# Fitting an antibody to a phage tail assembly protein

How does an antibody grip a surface where positive charges, negative charges and greasy side chains lie side by side? This site on a phage tail assembly protein from Paenibacillus poses that problem. Its helices mix arginine, lysine and glutamate with leucine and phenylalanine, and the adjoining loops add more acidic and nonpolar groups.

Target sequence: MTEKKTTTPAEAENEGKHVLKFSKPFKFEDQEPITELVFDWDKVNGRKLIALSERLALNDMDSPIKAVNMKFQAAVCAEAAGVPFQLIEELPGGVFGRATAMAQSFLLGLE

Starting antibody Fv: VH: QVQLLQSGAELVRPGASVTLSCKASGYTFTSYAIHWVKQTPVRGLDWIGAFGPSKDEQASNQKVKGRAILTADKSSSTAYMELRSLTSEDSAVYYCTRSSLDPGVAVWGTGTTVTVSS VL: DVLMTQTPLSLPVSLGGQASISCRSSQSVADSSGTNYLEWYLQKPGQSPKLLIYKVSKRSSGVPDRFSGSGSGTDFTLKISRVETEDLGVYYCFQSTRLPFTFGGGTKLEIK

Predicted structure:
């Protein structure tokens, strides 16, 4: 006997938001461990991108914001997922690499 | 872990200069600005200025303009603040902080007490 | 410069009572996208300031849920429910949206 898989309206909406699932739970500070990041790229319009670039320049003196700049990509991830920037910084290296690659795809219009 | 270790207490005479240090560890030093904050019991916390190591860019509060010189040594990951022409009003605890995207000033140094007396 | 005005300057409360601290800015602390980089710090005697709240309402790790922040634009509030002796100290609001970064004048929380 096989069970049919059905998609609820909420599940269909989430599938359009780009989900990054972790292979094992990640604990940030004293918060409950998380098993995924849900990126809502619609929260990151051109005005937000400009504002993030300006904030990084205010707080970061090393280089201008570029589409392939890893720190800017991390900031876009944090904004889209609704998590603190420090959470993205502390991700395991492979998870961080996947997150920033998804942001780069978004920034380059490959999504 | 990000740490900011500040130099020890300073006792100085009026008219002299003092240089305070802030040694950073646990992150890429040139990726973030270092900020300096003054604290007195009466006035509370006052932002002094910031220095970005990659661009040698300084911004400072008008209250200390020309007397506070902010620098850094990238090879030792150490930020410096030189205060010149000291008066008793410069007696304070001085903190260095690292900028952060969120929160904006997340990491505080241990503080250095400067006492200006004759 | 963005001037940050805190009221009251001194706030005596009963143990278990509620405290409310106001922070008003001379201009909006929202960035061009509407984000307010408004923070609250507590400094206990002999210690460096400690972050309580960032982005107006988000609690830092380890901060009890009896601390809450609210507001937007130019008017912000920190509320502390069920005040405990460990809450004593000086509270500062702080904006980091634009240079120069500016602090409020501080509010000393005291137990009656």
């Amino acid at each position: 006997m096989t069970e049919k898989k059905t998609t609820t309206p909420a599940e269909a909406e989430n599938e359009g938001k780009h989900v990054l699932k972790f292979s094992k739970p990640f604990k940030f500070e004293d918060q409950e461990p998380i098993t995924e990041l849900v990126f809502d790229w619609d929260k990151v319009n051109g005005r937000k991108l400009i504002a993030l670039s300006e904030r990084l320049a205010l707080n970061d003196m090393d280089s201008p914001i570029k589409a392939v700049n890893m720190k800017f990509q991390a900031a876009v991830c944090a904004e889209a997922a609704g998590v603190p920037f420090q959470l993205i910084e502390e991700l395991p290296g492979g998870v961080f690499g996947r997150a920033t690659a998804m942001a780069q795809s978004f920034l380059l219009g490959l999504e | 872990q990000v740490q900011l270790l500040q130099s020890g207490a300073e006792l100085v005479r009026p008219g002299a200069s003092v240089t305070l240090s802030c040694k950073a560890s646990g992150y890429t030093f040139t990726s973030y600005a270092i900020h300096w904050v003054k604290q007195t019991p009466v006035r509370g916390l006052d932002w002094i200025g910031a220095f970005g190591p990659s661009k040698d860019e300084q911004a400072s509060n008008q209250k200390v303009k020309g007397r506070a010189i902010l620098t850094a040594d990238k090879s030792s990951s150490t930020a410096y603040m030189e205060l010149r022409s000291l008066t008793s009003e410069d007696s304070a605890v001085y903190y260095c902080t690292r900028s952060s995207l969120d929160p904006g000033v997340a990491v505080w140094g241990t503080g250095t007490t400067v006492t200006v007396s004759s | 410069d963005v001037l940050m005005t805190q009221t009251p300057l001194s706030l005596p409360v009963s143990l278990g009572g509620q405290a409310s601290i106001s922070c008003r800015s001379s201009q909006s602390v929202a960035d061009s996208s509407g984000t307010n980089y408004l923070e609250w710090y507590l400094q206990k005697p002999g210690q460096s300031p400690k972050l309580l709240i960032y982005k107006v309402s988000k609690r830092s790790s380890g901060v009890p849920d009896r601390f809450s922040g609210s507001g937007s634009g130019t008017d912000f509030t920190l509320k502390i429910s069920r005040v405990e002796t460990e809450d004593l100290g000086v509270y500062y609001c702080f904006q980091s949206t634009r240079l120069p970064f500016t602090f409020g004048g501080g509010t000393k929380l005291e137990i009656k």

Residues are numbered sequentially along each chain, rather than by an antibody convention. All structures and binding changes here are computed, not measured.

At the start, the heavy-chain loops meet target R55, L56, N59, D62, K71, F85 and E89. The light-chain side also touches R55, along with target E29, D30, R47, K48, L58 and P84. Each design edits the incumbent, the best design so far, and is compared with it.

## 1. Heavy-chain S54R

Judged against the incumbent, S54R confers no real change in predicted binding. The CDR-H2 serine rests on target D62 and hydrogen-bonds to its backbone, while arginine forms a salt bridge with it. Trading one polar contact for another apparently gains little, so serine stays.

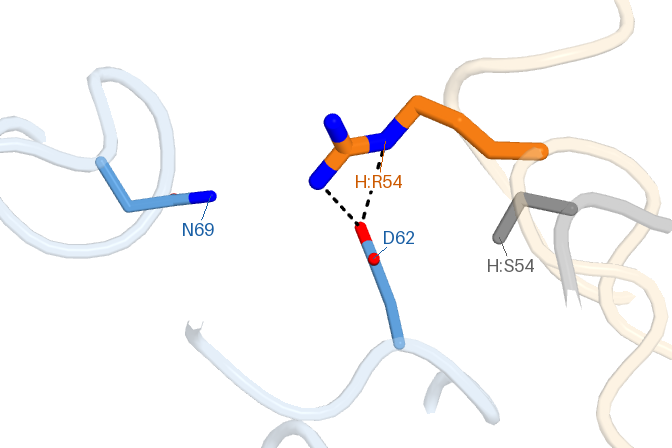
Heavy-chain S54R near target D62 and N69, with the old binder laid onto the new pose, the old side chain gray, the new one orange and target residues blue. These views use one predicted model apiece and draw its polar contacts as dashes; the text counts only contacts that most of the models share.

## 2. Light-chain L99F

The binder with L99F is predicted to roughly match the incumbent. Leucine and phenylalanine both lie against target L58 from CDR-L3. The larger ring finds no new partner, and leucine is kept.

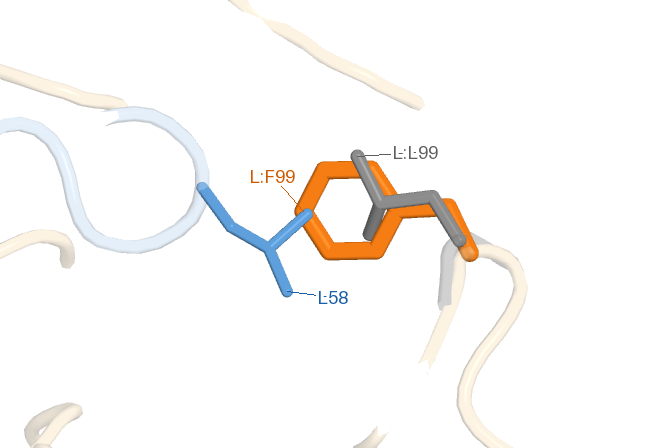
Light-chain L99F beside target L58.

## 3. Heavy-chain T30N

T30N comes out as affinity-neutral in the prediction. This CDR-H1 threonine only grazes target D60 and M61, and asparagine makes no lasting contact. There seems to be little at stake here, and the edit is dropped.

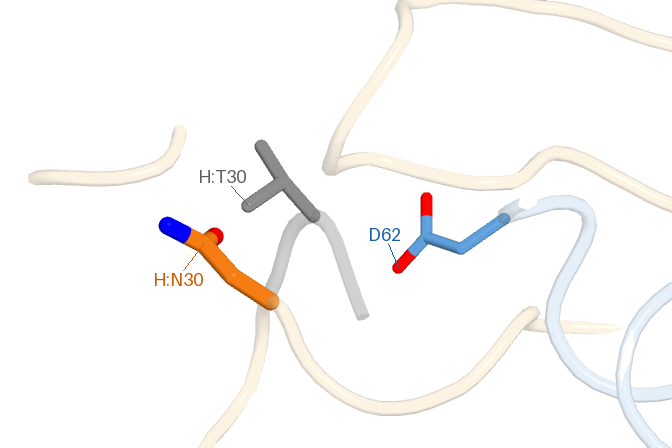
Heavy-chain T30N with target D62.

## 4. Heavy-chain G52F + L101F

With G52F + L101F, predicted affinity rises. In CDR-H2, glycine hardly reaches target M61, whereas phenylalanine presses against target D60. In CDR-H3, leucine already sits on target R55, L56 and F85. The new ring keeps those contacts and the backbone hydrogen bond to R55, and extends to target L52 and A75.

Fuller coverage of this largely nonpolar patch is a plausible explanation, but neither edit is tested alone, so the credit belongs to the pair. Both enter the incumbent.

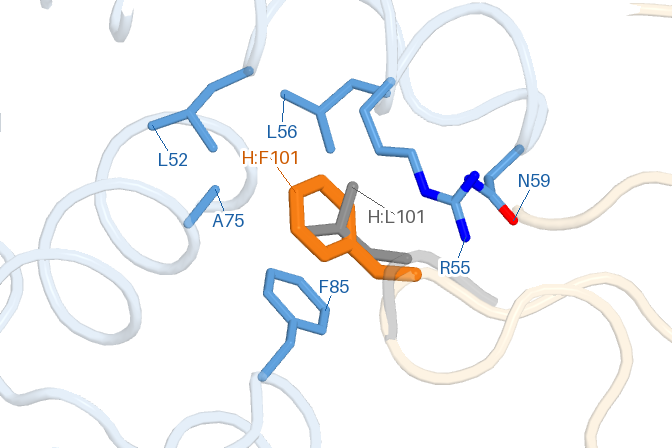
Heavy-chain L101F among target L52, R55, L56, N59, A75 and F85.

## 5. Heavy-chain S100I

Under S100I, computed affinity moves downward. The CDR-H3 serine makes a backbone hydrogen bond to target N59, while isoleucine leans on target Q86 instead. The pose shifts, and heavy-chain S31 and Y32 lose their hydrogen bonds to target K71 and E89. The branched side chain may be too bulky for the original arrangement, and serine remains.

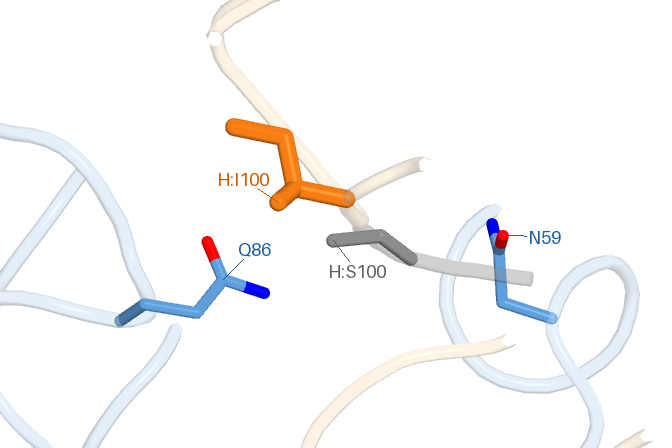
Heavy-chain S100I with target N59 and Q86.

## 6. Heavy-chain S31R

In the S31R variant, modelled recognition of the target is essentially intact. Serine in CDR-H1 hydrogen-bonds to target K71. Arginine gains a salt bridge with target E89 but brings its positive charge close to K71. Attraction and repulsion may cancel, and the incumbent stands.

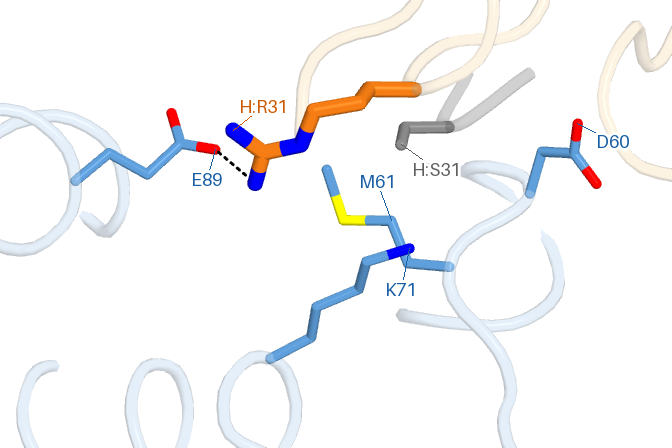
Heavy-chain S31R near target D60, M61, K71 and E89.

## 7. Light-chain S33T + S96Y

Against the incumbent, S33T + S96Y confers diminished predicted binding. Threonine in CDR-L1 reproduces serine's contacts, resting on target R47 and K48 and hydrogen-bonding to K48. In CDR-L3, tyrosine keeps the backbone bond to target R55, but its side chain bonds to target N59 in place of R55. Heavy-chain F101 also loses its backbone bond to R55.

Suspicion falls on S96Y, though the pair cannot prove it. Neither edit is kept.

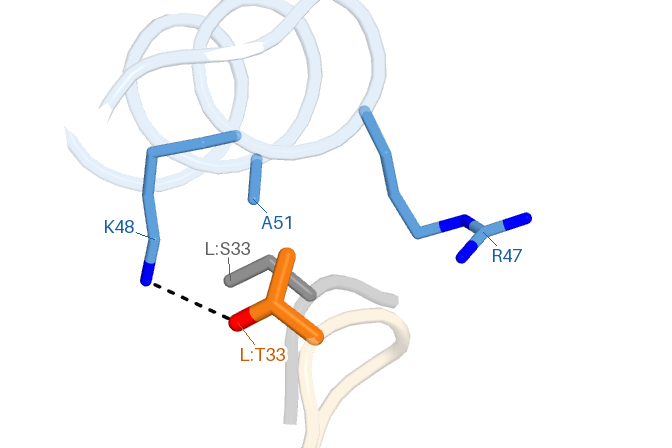
Light-chain S33T beside target R47, K48 and A51.

## 8. Light-chain S96K

The S96K binder is expected to underperform the incumbent. Lysine preserves the backbone bond to target R55, but replaces serine's side-chain hydrogen bond with a nearby like charge. Heavy-chain F101 again loses its bond to R55. Both the lost hydroxyl and repulsion could contribute, and serine stays.

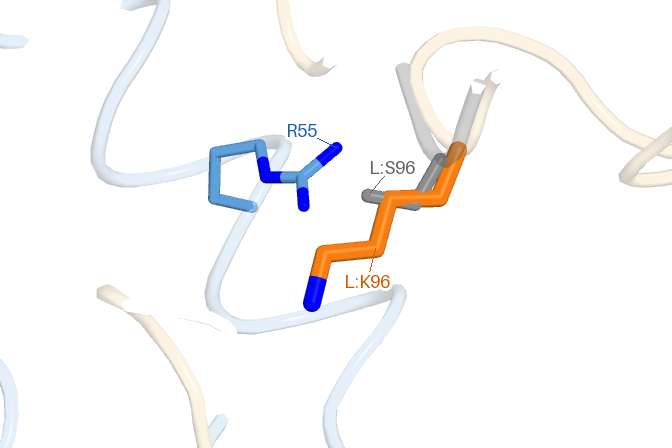
Light-chain S96K beside target R55.

## 9. Heavy-chain P53K

P53K is predicted to be strongly affinity-enhancing. The CDR-H2 proline only brushes target D60. Lysine engages it with both a salt bridge and a backbone hydrogen bond, and heavy-chain F101 gains contact with target N59.

Proline lacks a backbone NH and constrains its loop, so replacing it may let the backbone take part while also supplying a complementary charge. P53K joins the incumbent.

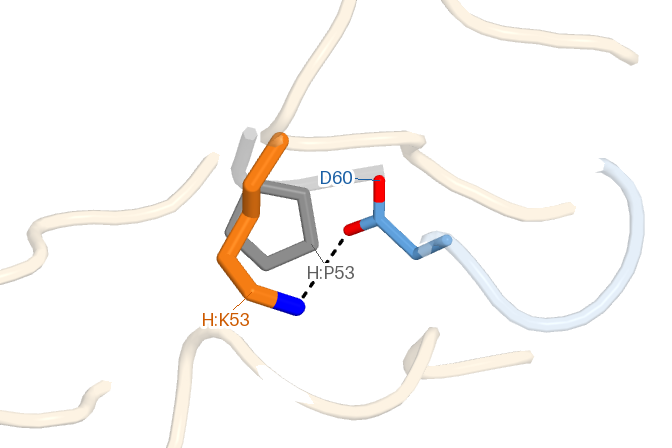
Heavy-chain P53K beside target D60.

## 10. Heavy-chain K55N

With K55N, predicted affinity falls. This CDR-H2 lysine only skims target A57 and D62, and asparagine has no steady partner. The contacts do not explain the drop, although positive charge near an acidic loop might help at a distance. Lysine is retained.

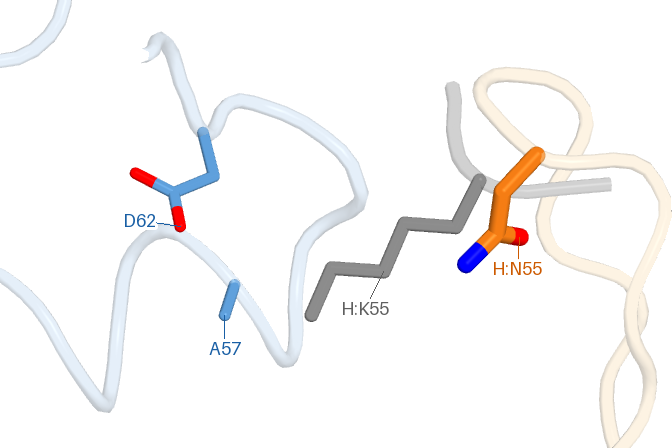
Heavy-chain K55N near target A57 and D62.

## 11. Heavy-chain H35F + light-chain L99M

Under H35F + L99M, modelled affinity moves downward. Histidine in CDR-H1 grazes target L58, and phenylalanine only grazes L58 and N59. Methionine lies against L58 just as leucine does.

The clearer losses are in CDR-H3, where heavy-chain F101 lets go of target N59 and heavy-chain D102 loses its backbone bond to target R55. Either edit could be responsible, and both are discarded.

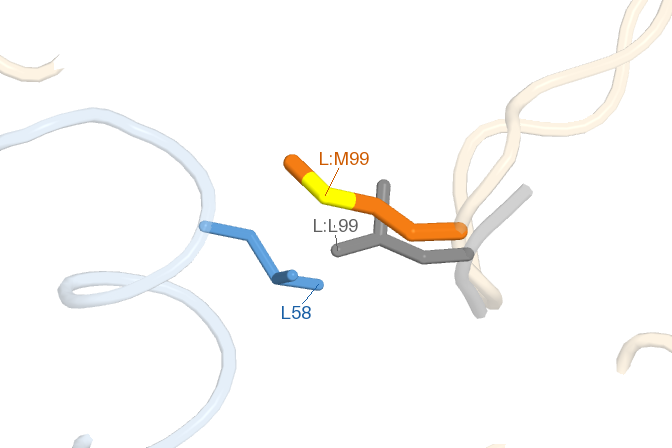
Light-chain L99M beside target L58.

## 12. Light-chain S96D

In the S96D variant, predicted recognition is poorer. Aspartate keeps the backbone bond to target R55 and turns serine's side-chain hydrogen bond into a salt bridge. However, heavy-chain D102 loses its backbone bond to R55, and heavy-chain F101 no longer rests on target N59.

Positive and negative replacements both fare worse, as does the design containing tyrosine. A small, neutral hydroxyl probably fits best among the groups sharing R55, so serine stays.

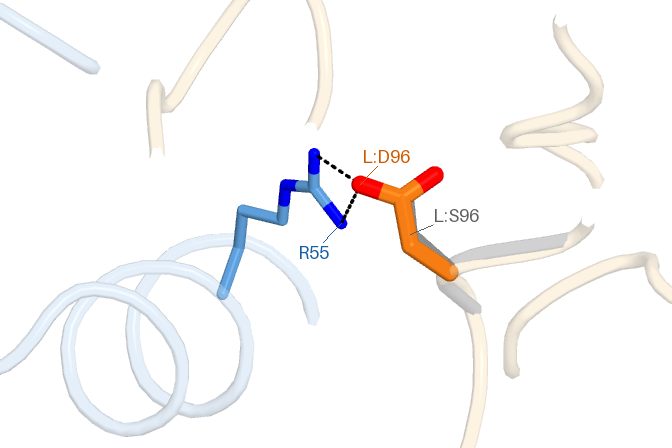
Light-chain S96D beside target R55.

## 13. Light-chain Y37D

Compared with the incumbent, Y37D confers weaker computed binding. The CDR-L1 tyrosine lies against target R55. Aspartate stays in contact and adds a salt bridge, and light-chain E39 forms another with the same arginine. Meanwhile, heavy-chain D102 loses its hydrogen bonds to target R55 and the F85 backbone.

Burying charges costs them their water, and the new pairs may not repay that or replace the ring's broad surface. Tyrosine is kept.

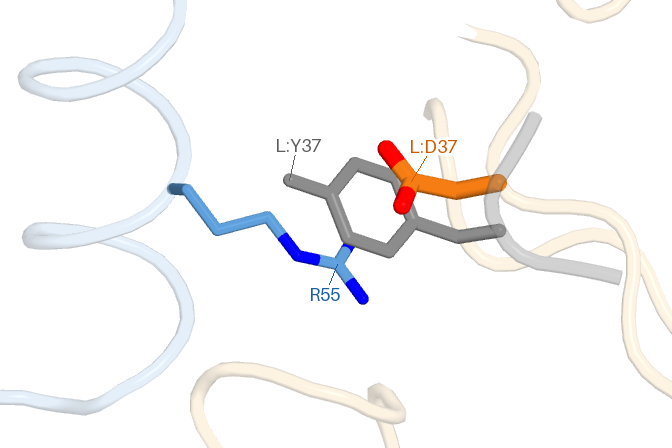
Light-chain Y37D beside target R55.

## 14. Heavy-chain A33S

The A33S binder is predicted to fall short of the incumbent. Alanine in CDR-H1 lightly touches target L58, N59 and D60, and serine lightly touches N59 and D60. Such faint contacts give no clear explanation. Alanine remains.

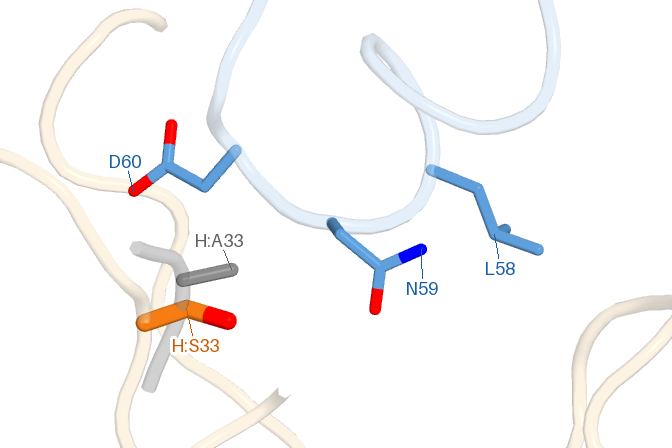
Heavy-chain A33S near target L58, N59 and D60.

## 15. Light-chain K58W

K58W is affinity-enhancing in the prediction. The CDR-L2 lysine has no consistent contact with the target, while tryptophan settles against target V83 and P84. Its broad ring suits valine and proline, and probably helps by covering their nonpolar surface. The edit is carried forward.

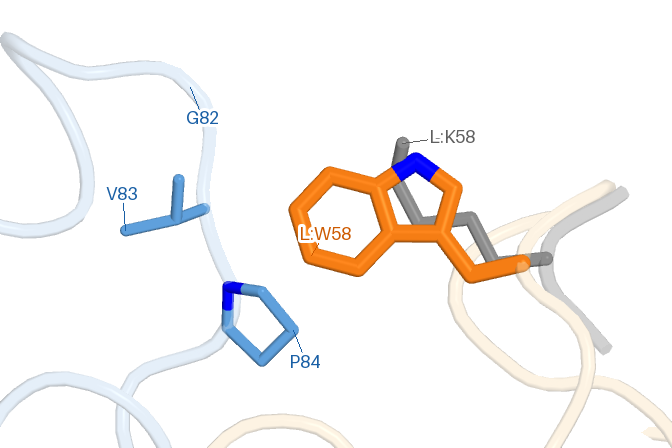
Light-chain K58W with target G82, V83 and P84.

## The resulting antibody

The best design combines heavy-chain G52F + P53K + L101F with light-chain K58W. Its predicted binding is far better than the starting antibody's, and its interface is modelled with confidence.

Final sequence: VH: QVQLLQSGAELVRPGASVTLSCKASGYTFTSYAIHWVKQTPVRGLDWIGAFFKSKDEQASNQKVKGRAILTADKSSSTAYMELRSLTSEDSAVYYCTRSSFDPGVAVWGTGTTVTVSS VL: DVLMTQTPLSLPVSLGGQASISCRSSQSVADSSGTNYLEWYLQKPGQSPKLLIYKVSWRSSGVPDRFSGSGSGTDFTLKISRVETEDLGVYYCFQSTRLPFTFGGGTKLEIK

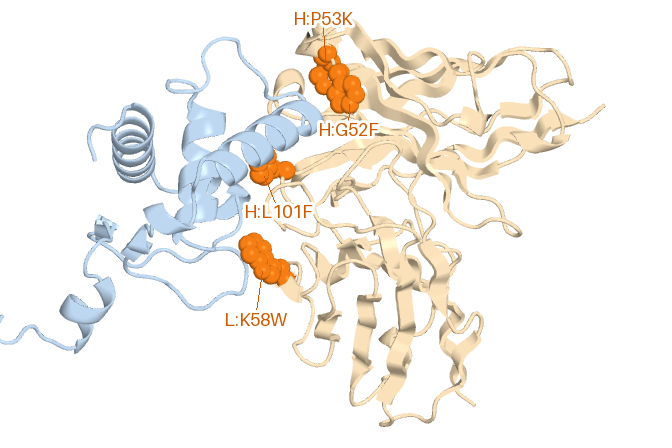
The final complex, with the target pale blue, the binder pale orange and side chains that differ from the start as orange spheres.

## What this target wants

The predictions favor aromatic rings over the target's nonpolar surfaces. Heavy-chain F101 covers the patch around target L52, L56, A75 and F85, and heavy-chain F52, supported only jointly with it, meets target L58 and D60. Light-chain W58 covers target V83 and P84.

They favor positive charge toward the acidic loop, above all heavy-chain K53, which holds target D60 through both side chain and backbone. Heavy-chain K55 is worth keeping too.

Around target R55, they favor the small hydroxyl of light-chain S96, the ring of light-chain Y37 and undisturbed backbone bonds from heavy-chain F101 and D102. Near target N59, heavy-chain A33 and S100 are best left as they are.

The things to avoid are bulk at heavy-chain 100, either charge at light-chain 96, and aspartate at light-chain 37. A new salt bridge alone is a poor guide here, since those that displace existing hydrogen bonds bring no predicted gain.